Scientist: The target is a thiol-disulfide isomerase or thioredoxin from Pseudomonadota.

Target sequence: MKKIKFSYFVIALPLLFASPSFAEHLERASSSCHLTTLDGQPTYDLQELKGKVVYMDFWASWCPPCIKSFPFLNQLEQDLKDEGLHVVGINLDEKVTDAQEFLAKNPVDFSIVADPSKQCAKVFELMAMPTSYLIDRNGNIRHVHQGFRSGESEELRALITQLLKE

Starting minibinder: MSEEEKEFLKEKYKKEVEELIEAIEKLLEKLVDEKEKEIFKAEFREFAERASADEDLDLEDYENLYYQLKFLLERVEESIKENQ

In silico complex, binder last:
């Protein structure tokens, strides 16, 4: 009768590499996404937003549904910035002057930046406009919101409030 | 806005959405990269199915679809141009 001793060689070297999904969205974006001010000056890197909940809104001045969200975004910024929310509008106008003229007539309370190379839109896999990305404190995309209807603001606020509590 | 004005704008956007859908369908077949083509087809299908849903679509629905499809068309055109 052979007795086979099982060795304690079960080295689970657990390659726990688990999909790298959770902390990587903003890290991957920051290497290719170079945001500017509307007048083309350097601005913050997206990695600097870690620790905040980010509401990232892609917009253009020629996109009326994109603009319909602005009163809601102003209210979010006013109400929740001290709770750790950062609202950012990423402009995609071909002519930056079109965005500047729009904002001169329609000032906003949230951060406005530009994606002149369209690389941020590409990295975030922007399929359509309007689109917003709700990003948690760890830099993970938790919600992608396509379109904007005037009745959706309460649901979006509830999601943001939940993420702020995490 | 009056109900007549809303209905007029809704019909205008509906026609424009239908025209964009037709234009995008034609352009998708011109894409060379099969992986990119399937990605664009999946995005397009999402919006096209919304446009033909059994639900009554309102003015906001058609306006959103119009600008969503307009952006998709521009991306498909840009991809075709870059691969020329």

All structures and binding effects here are computed rather than measured.

Is the binder mutation E60D predicted to leave binding intact?

Colleague: Yes, essentially untouched, so the starting design remains the current lead. E60 forms salt bridges with the target's K68 and R149. The shorter aspartate keeps the first and still rests against R149, which may be enough.

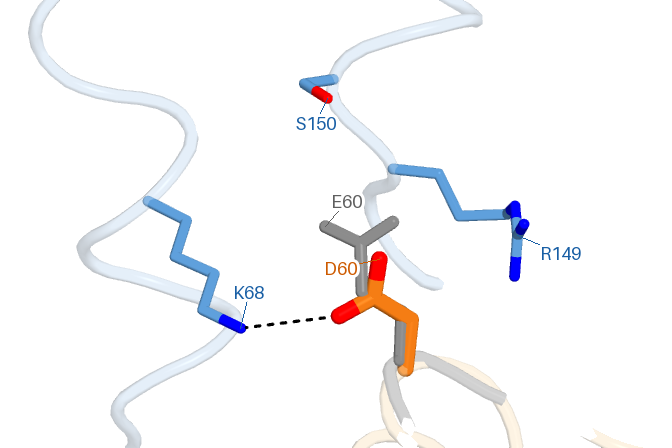
E60D beside the target's K68, R149 and S150, with the old side chain gray, the new one orange and target residues blue. Each close-up shows one of several predicted models, with close polar atoms joined by dashes; a bond that most other predictions lack is treated as absent in the text.

Scientist: How would binding shift if the binder took on F47L?

Colleague: It is not predicted to shift, and F47 stays. The ring, in helix 2, lies against the target's A128. Leucine loses that contact, and the binder's R75 lets go of M127, but new contacts elsewhere may compensate.

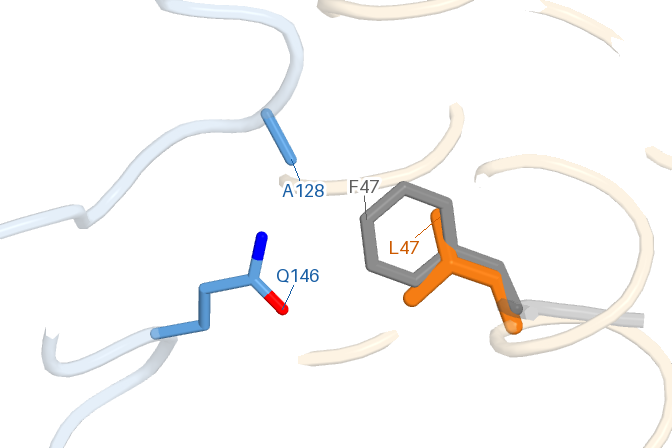
F47L with the target's A128 and Q146.

Scientist: Does the F47Y design retain less predicted affinity than the current lead?

Colleague: Yes, it retains less, and no reliable pose emerges. Since leucine is tolerated, the added hydroxyl may be too bulky or polar beside the target's A128.

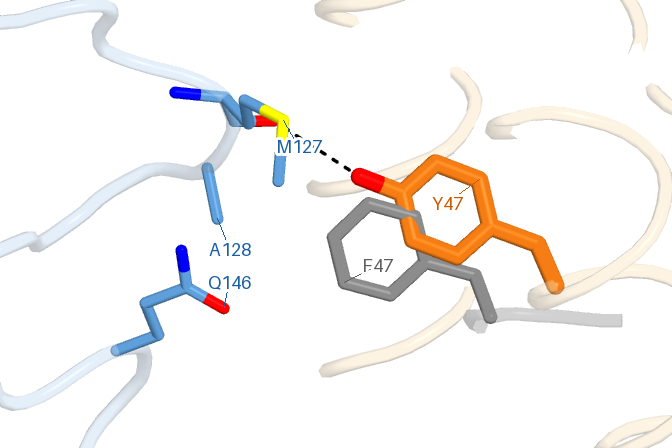
F47Y with the target's M127, A128 and Q146.

Scientist: If the current lead acquired E60L and F71L, which way would binding move?

Colleague: Sharply downward, in the prediction, with the pose left uncertain. The pair removes E60's salt bridges and the helix 3 ring that covers the target's L126 through M129. Either loss could be responsible.

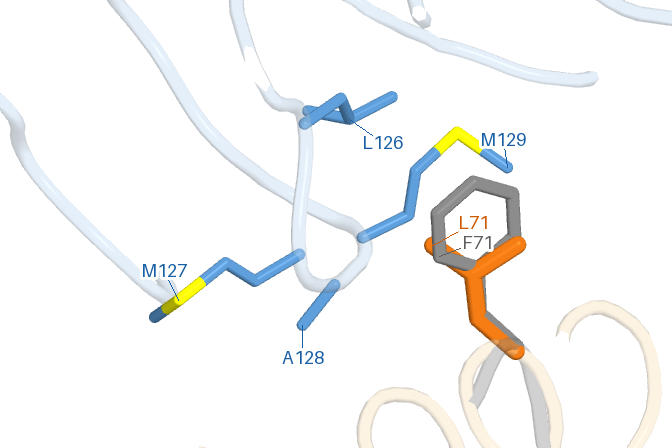
F71L laid onto the earlier design's pose, with the target's L126, M127, A128 and M129.

Scientist: Does E63L leave binding intact?

Colleague: No, it is predicted to impair binding, and the binder has no dependable placement. E63, in helix 3, leans on the target's P65 and pairs with its K68. Leucine is nonpolar enough for a proline but cannot form that salt bridge.

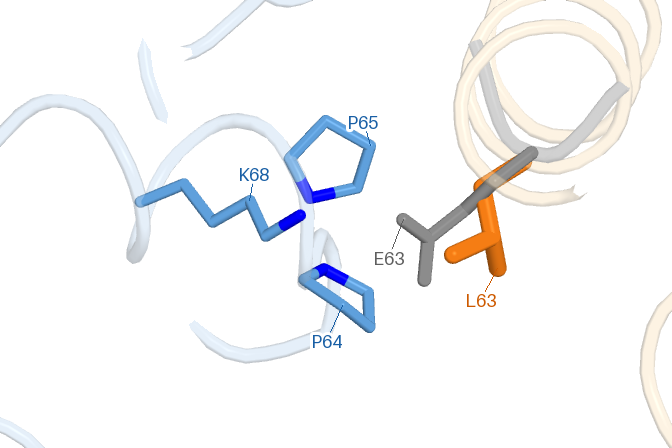
E63L with the target's P64, P65 and K68.

Scientist: How would binding respond to I39R?

Colleague: It is predicted to strengthen, making this the current lead. I39, in helix 2, has no lasting target contact, whereas arginine grazes the target's E125 and M127. A positive charge near E125 plausibly helps. The binder's F40 also meets M127, and its E43 and E60 hydrogen-bond to Q146 and S150, while R75 releases M127.

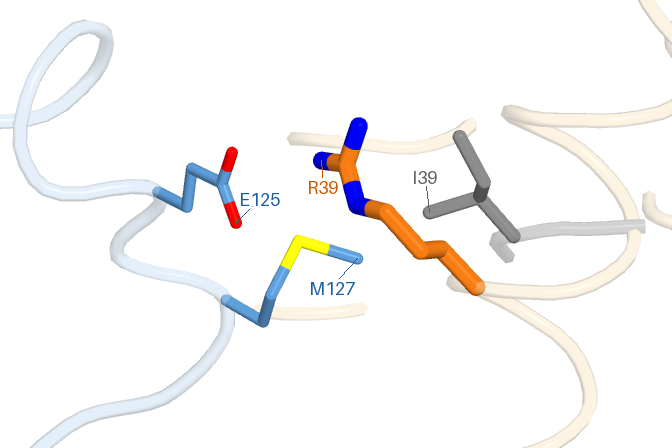
I39R with the target's E125 and M127.

Scientist: Does the E63Q design retain less affinity than the current lead?

Colleague: Yes, far less is predicted, with no trustworthy pose. Glutamine keeps roughly glutamate's shape but drops its charge. Together with the leucine result, that suggests the salt bridge to the target's K68 is what matters here.

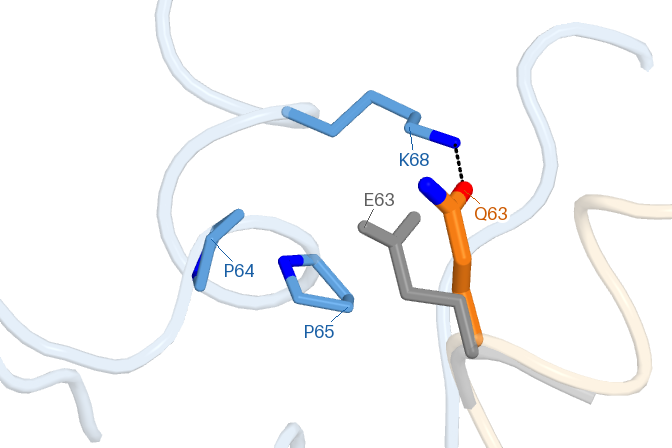
E63Q with the target's P64, P65 and K68.

Scientist: Suppose the current lead acquires N64M. Where does binding go?

Colleague: Steeply upward, by prediction, and this becomes the current lead. N64, in helix 3, touches the target's G147 and hydrogen-bonds to the backbone of F148. Methionine gives up that bond and nestles against P130 and G147. Covering this nonpolar surface seems to outweigh both that loss and the loss of the binder's E60 bond to S150.

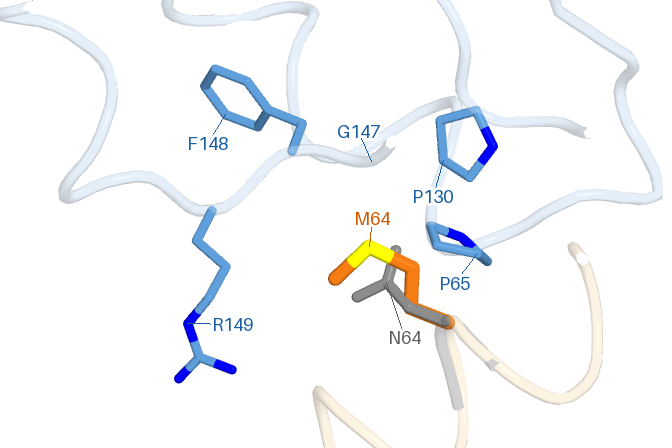
N64M with the old binder laid onto the new pose, near the target's P65, P130, G147 and F148.

Scientist: Does binding survive F40W?

Colleague: Yes, it is predicted to be about the same, so F40 stays. Both rings sit against the target's M127, and the larger one finds no additional partner. Elsewhere, the binder's E78 gains a salt bridge to K118, while its E63 slips off P65.

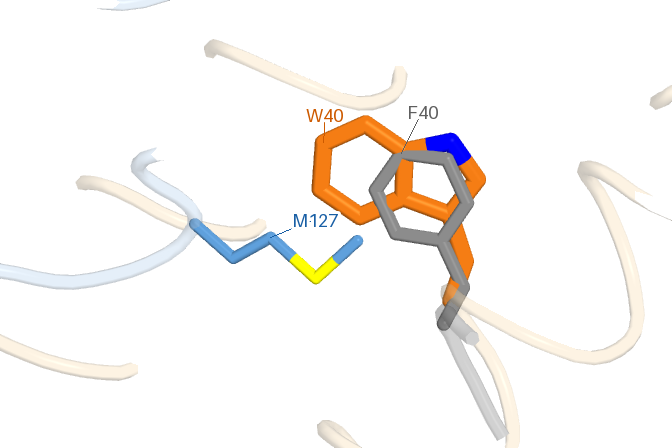
F40W with the target's M127.

Scientist: What would R39N with E78Y do to binding?

Colleague: It is expected to weaken greatly, and the pose becomes unreliable. In the current lead, R39 lies against the target's M127, while E78 only brushes K118. Both lose their charge, and position 39 also loses reach, so the blame cannot be assigned to one.

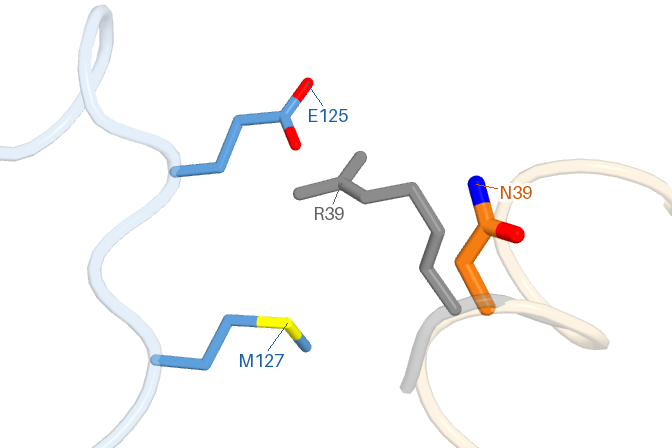
R39N laid onto the earlier design's pose, with the target's E125 and M127.

Scientist: Does the design with F40Y and F71K retain less affinity?

Colleague: Yes, much less in the prediction, which finds no convincing pose. F71 covers the target's L92 and L126 through M129, and lysine would put a charge on that nonpolar patch. That is the likelier cause, though the new hydroxyl at position 40, by M127, is never tested separately.

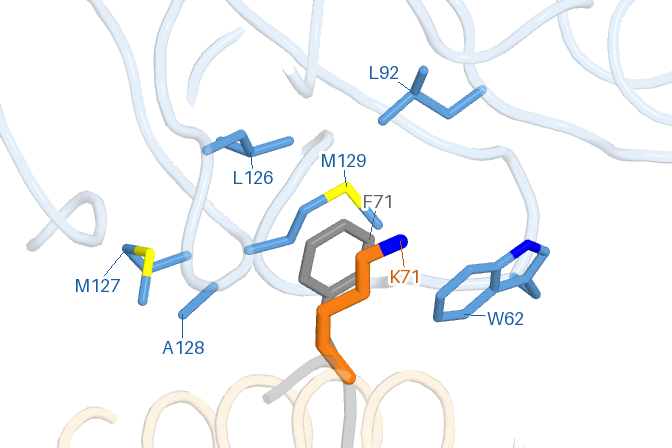
F71K with the target's W62, L92 and L126 through M129.

Scientist: If the current lead picked up E36K and F71Y, which direction would binding take?

Colleague: Upward, according to the prediction, and both carry into the current lead. Tyrosine keeps the ring on the target's L126 through M129 and trades L92 for W62. Position 36, in helix 2, has no stable target contact either way, but its charge reversal could act at a distance, so neither mutation gets sole credit.

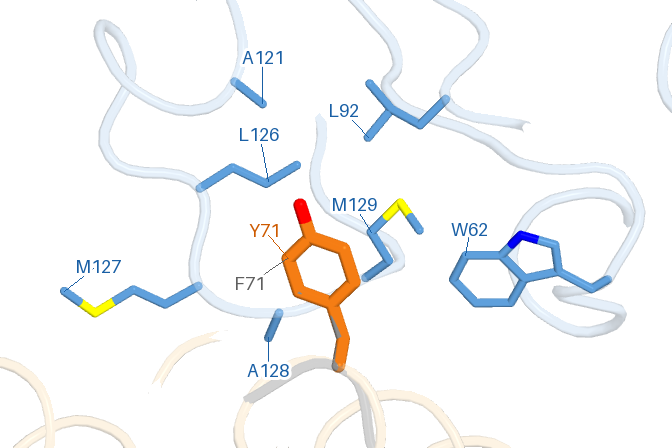
F71Y with the target's W62, L92 and L126 through M129.

Scientist: Does L73K leave binding intact?

Colleague: Yes, predicted binding is essentially unchanged, and L73 stays. Although this position is in helix 3, neither side chain engages the target, which probably explains the tolerance.

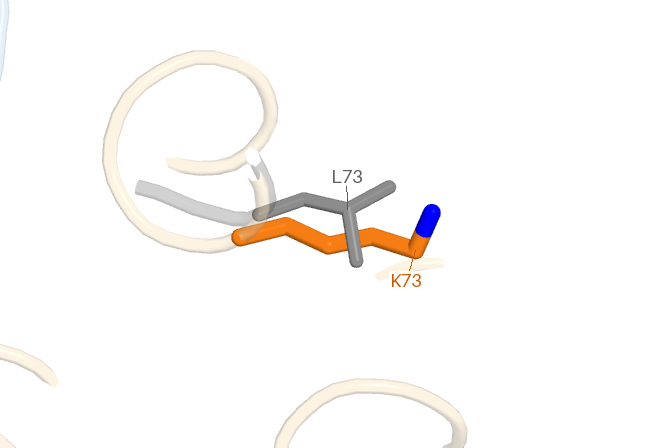
L73K, with no target residue close enough to be drawn.

Scientist: How would binding shift with Q68L and R75V?

Colleague: It is predicted to weaken sharply. The binder's Q68 touches the target's A128 and shares a backbone hydrogen bond with M129. Leucine keeps both and adds packing on M129 and P130, while valine settles on M127, which R75 only skims. However, the pose shifts and the binder's R39 loses M127. The extra nonpolar contact may come at the expense of the overall fit.

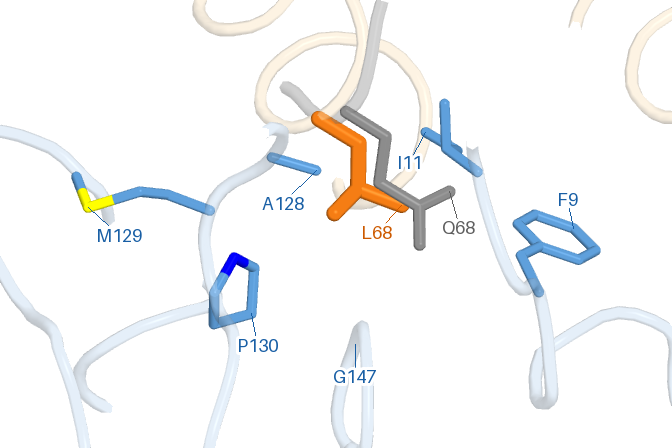
Q68L with the old binder laid onto the new pose, near the target's A128, M129, P130 and G147.

Scientist: Does the R50Y design retain less affinity than the current lead?

Colleague: Yes, its predicted affinity is lower. R50, in helix 2, has no regular target partner. Tyrosine meets the target's F6, and the binder's E46 meets F9, both outside the main site. These added contacts don't explain the decline.

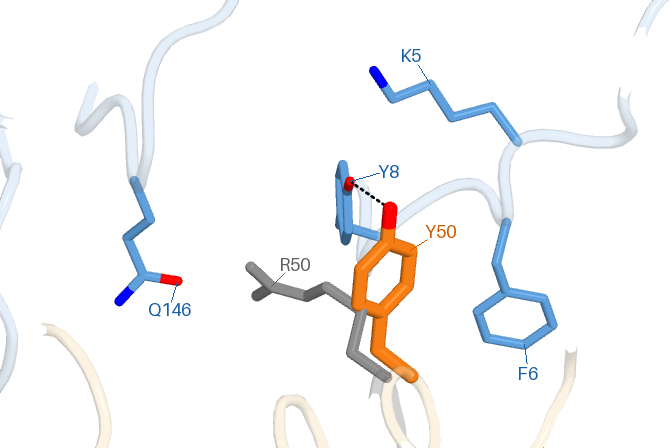
R50Y with the target's K5, F6, Y8 and Q146.

Scientist: And if the current lead acquired F47S and Y71R?

Colleague: Predicted binding drops steeply, and no pose is credible. The target's A128 loses both rings that touch it, and arginine brings charge to the patch around W62 and L126 through M129. This echoes the lysine design, though again two mutations are mixed.

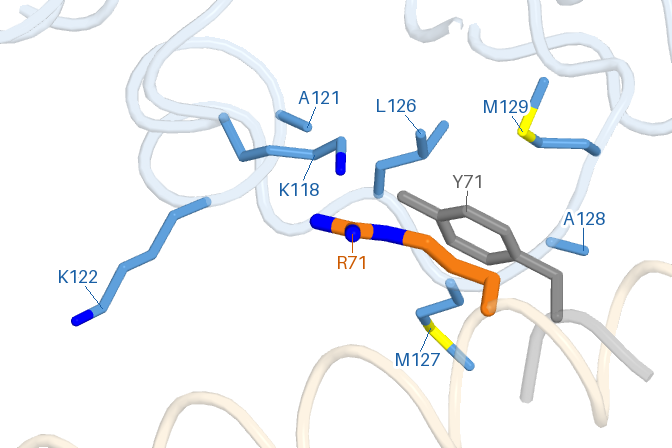
Y71R with the target's K118, A121, K122 and L126 through M129.

Scientist: Do F40T and E46T leave binding intact?

Colleague: Yes, it is predicted to hold about level, and neither is kept. Threonine at 40 still touches the target's M127, so a ring appears optional there. Position 46 loses only a glancing contact with Q146, and the binder's R39 comes off M127.

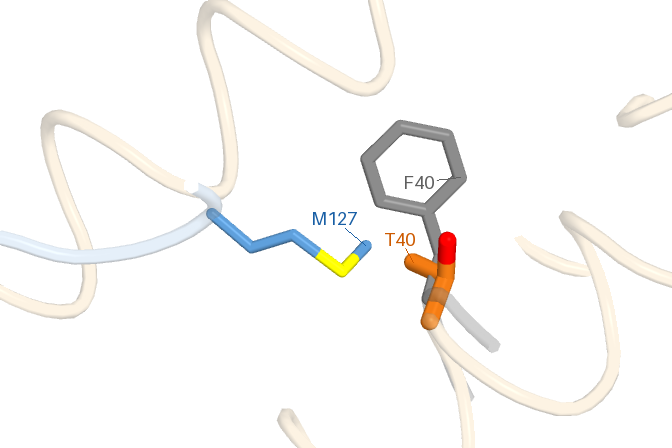
F40T with the target's M127.

Scientist: Which design comes out best overall?

Colleague: The one carrying E36K, I39R, N64M and F71Y. It is predicted to bind far better than the start, with a confidently modelled interface.

Final sequence: MSEEEKEFLKEKYKKEVEELIEAIEKLLEKLVDEKKKERFKAEFREFAERASADEDLDLEDYEMLYYQLKYLLERVEESIKENQ

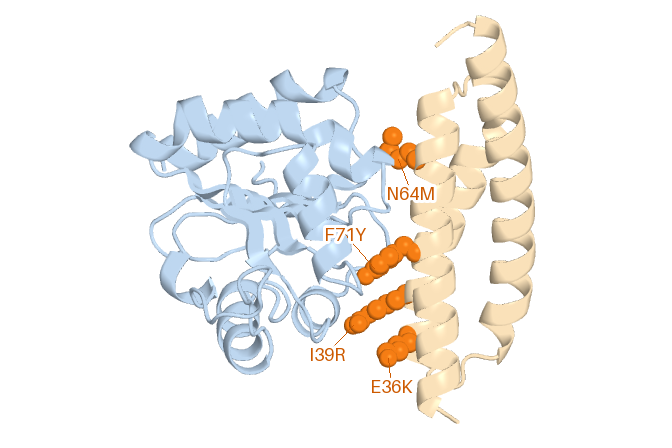
The whole final complex, with the target pale blue, the binder pale orange and side chains that differ from the start as orange spheres.

Scientist: So what does this target want from a binder?

Colleague: The predictions favor a largely nonpolar centre on helix 3, flanked by complementary charges. Methionine at binder position 64, finally resting on the target's P65 and G147, gives the largest gain from a single mutation. An aromatic ring at 71 covers the target's W62 and L126 through M129. The binder's Y67, never varied, lies on C63, P64 and P65.

Around that centre, they favor glutamate at 63 for the target's K68, and arginine at 39, which ultimately forms a salt bridge with E125. The binder's acidic D58, E60 and D61 meet R149, and aspartate also serves at 60. Position 40 accepts small or large side chains, and 47 accepts phenylalanine or leucine.

They disfavor neutralizing position 63, tyrosine at 47 or 50, and making 68 and 75 nonpolar together. Leucine, lysine and arginine at 71 also look unfavorable, although each is seen only alongside a second mutation.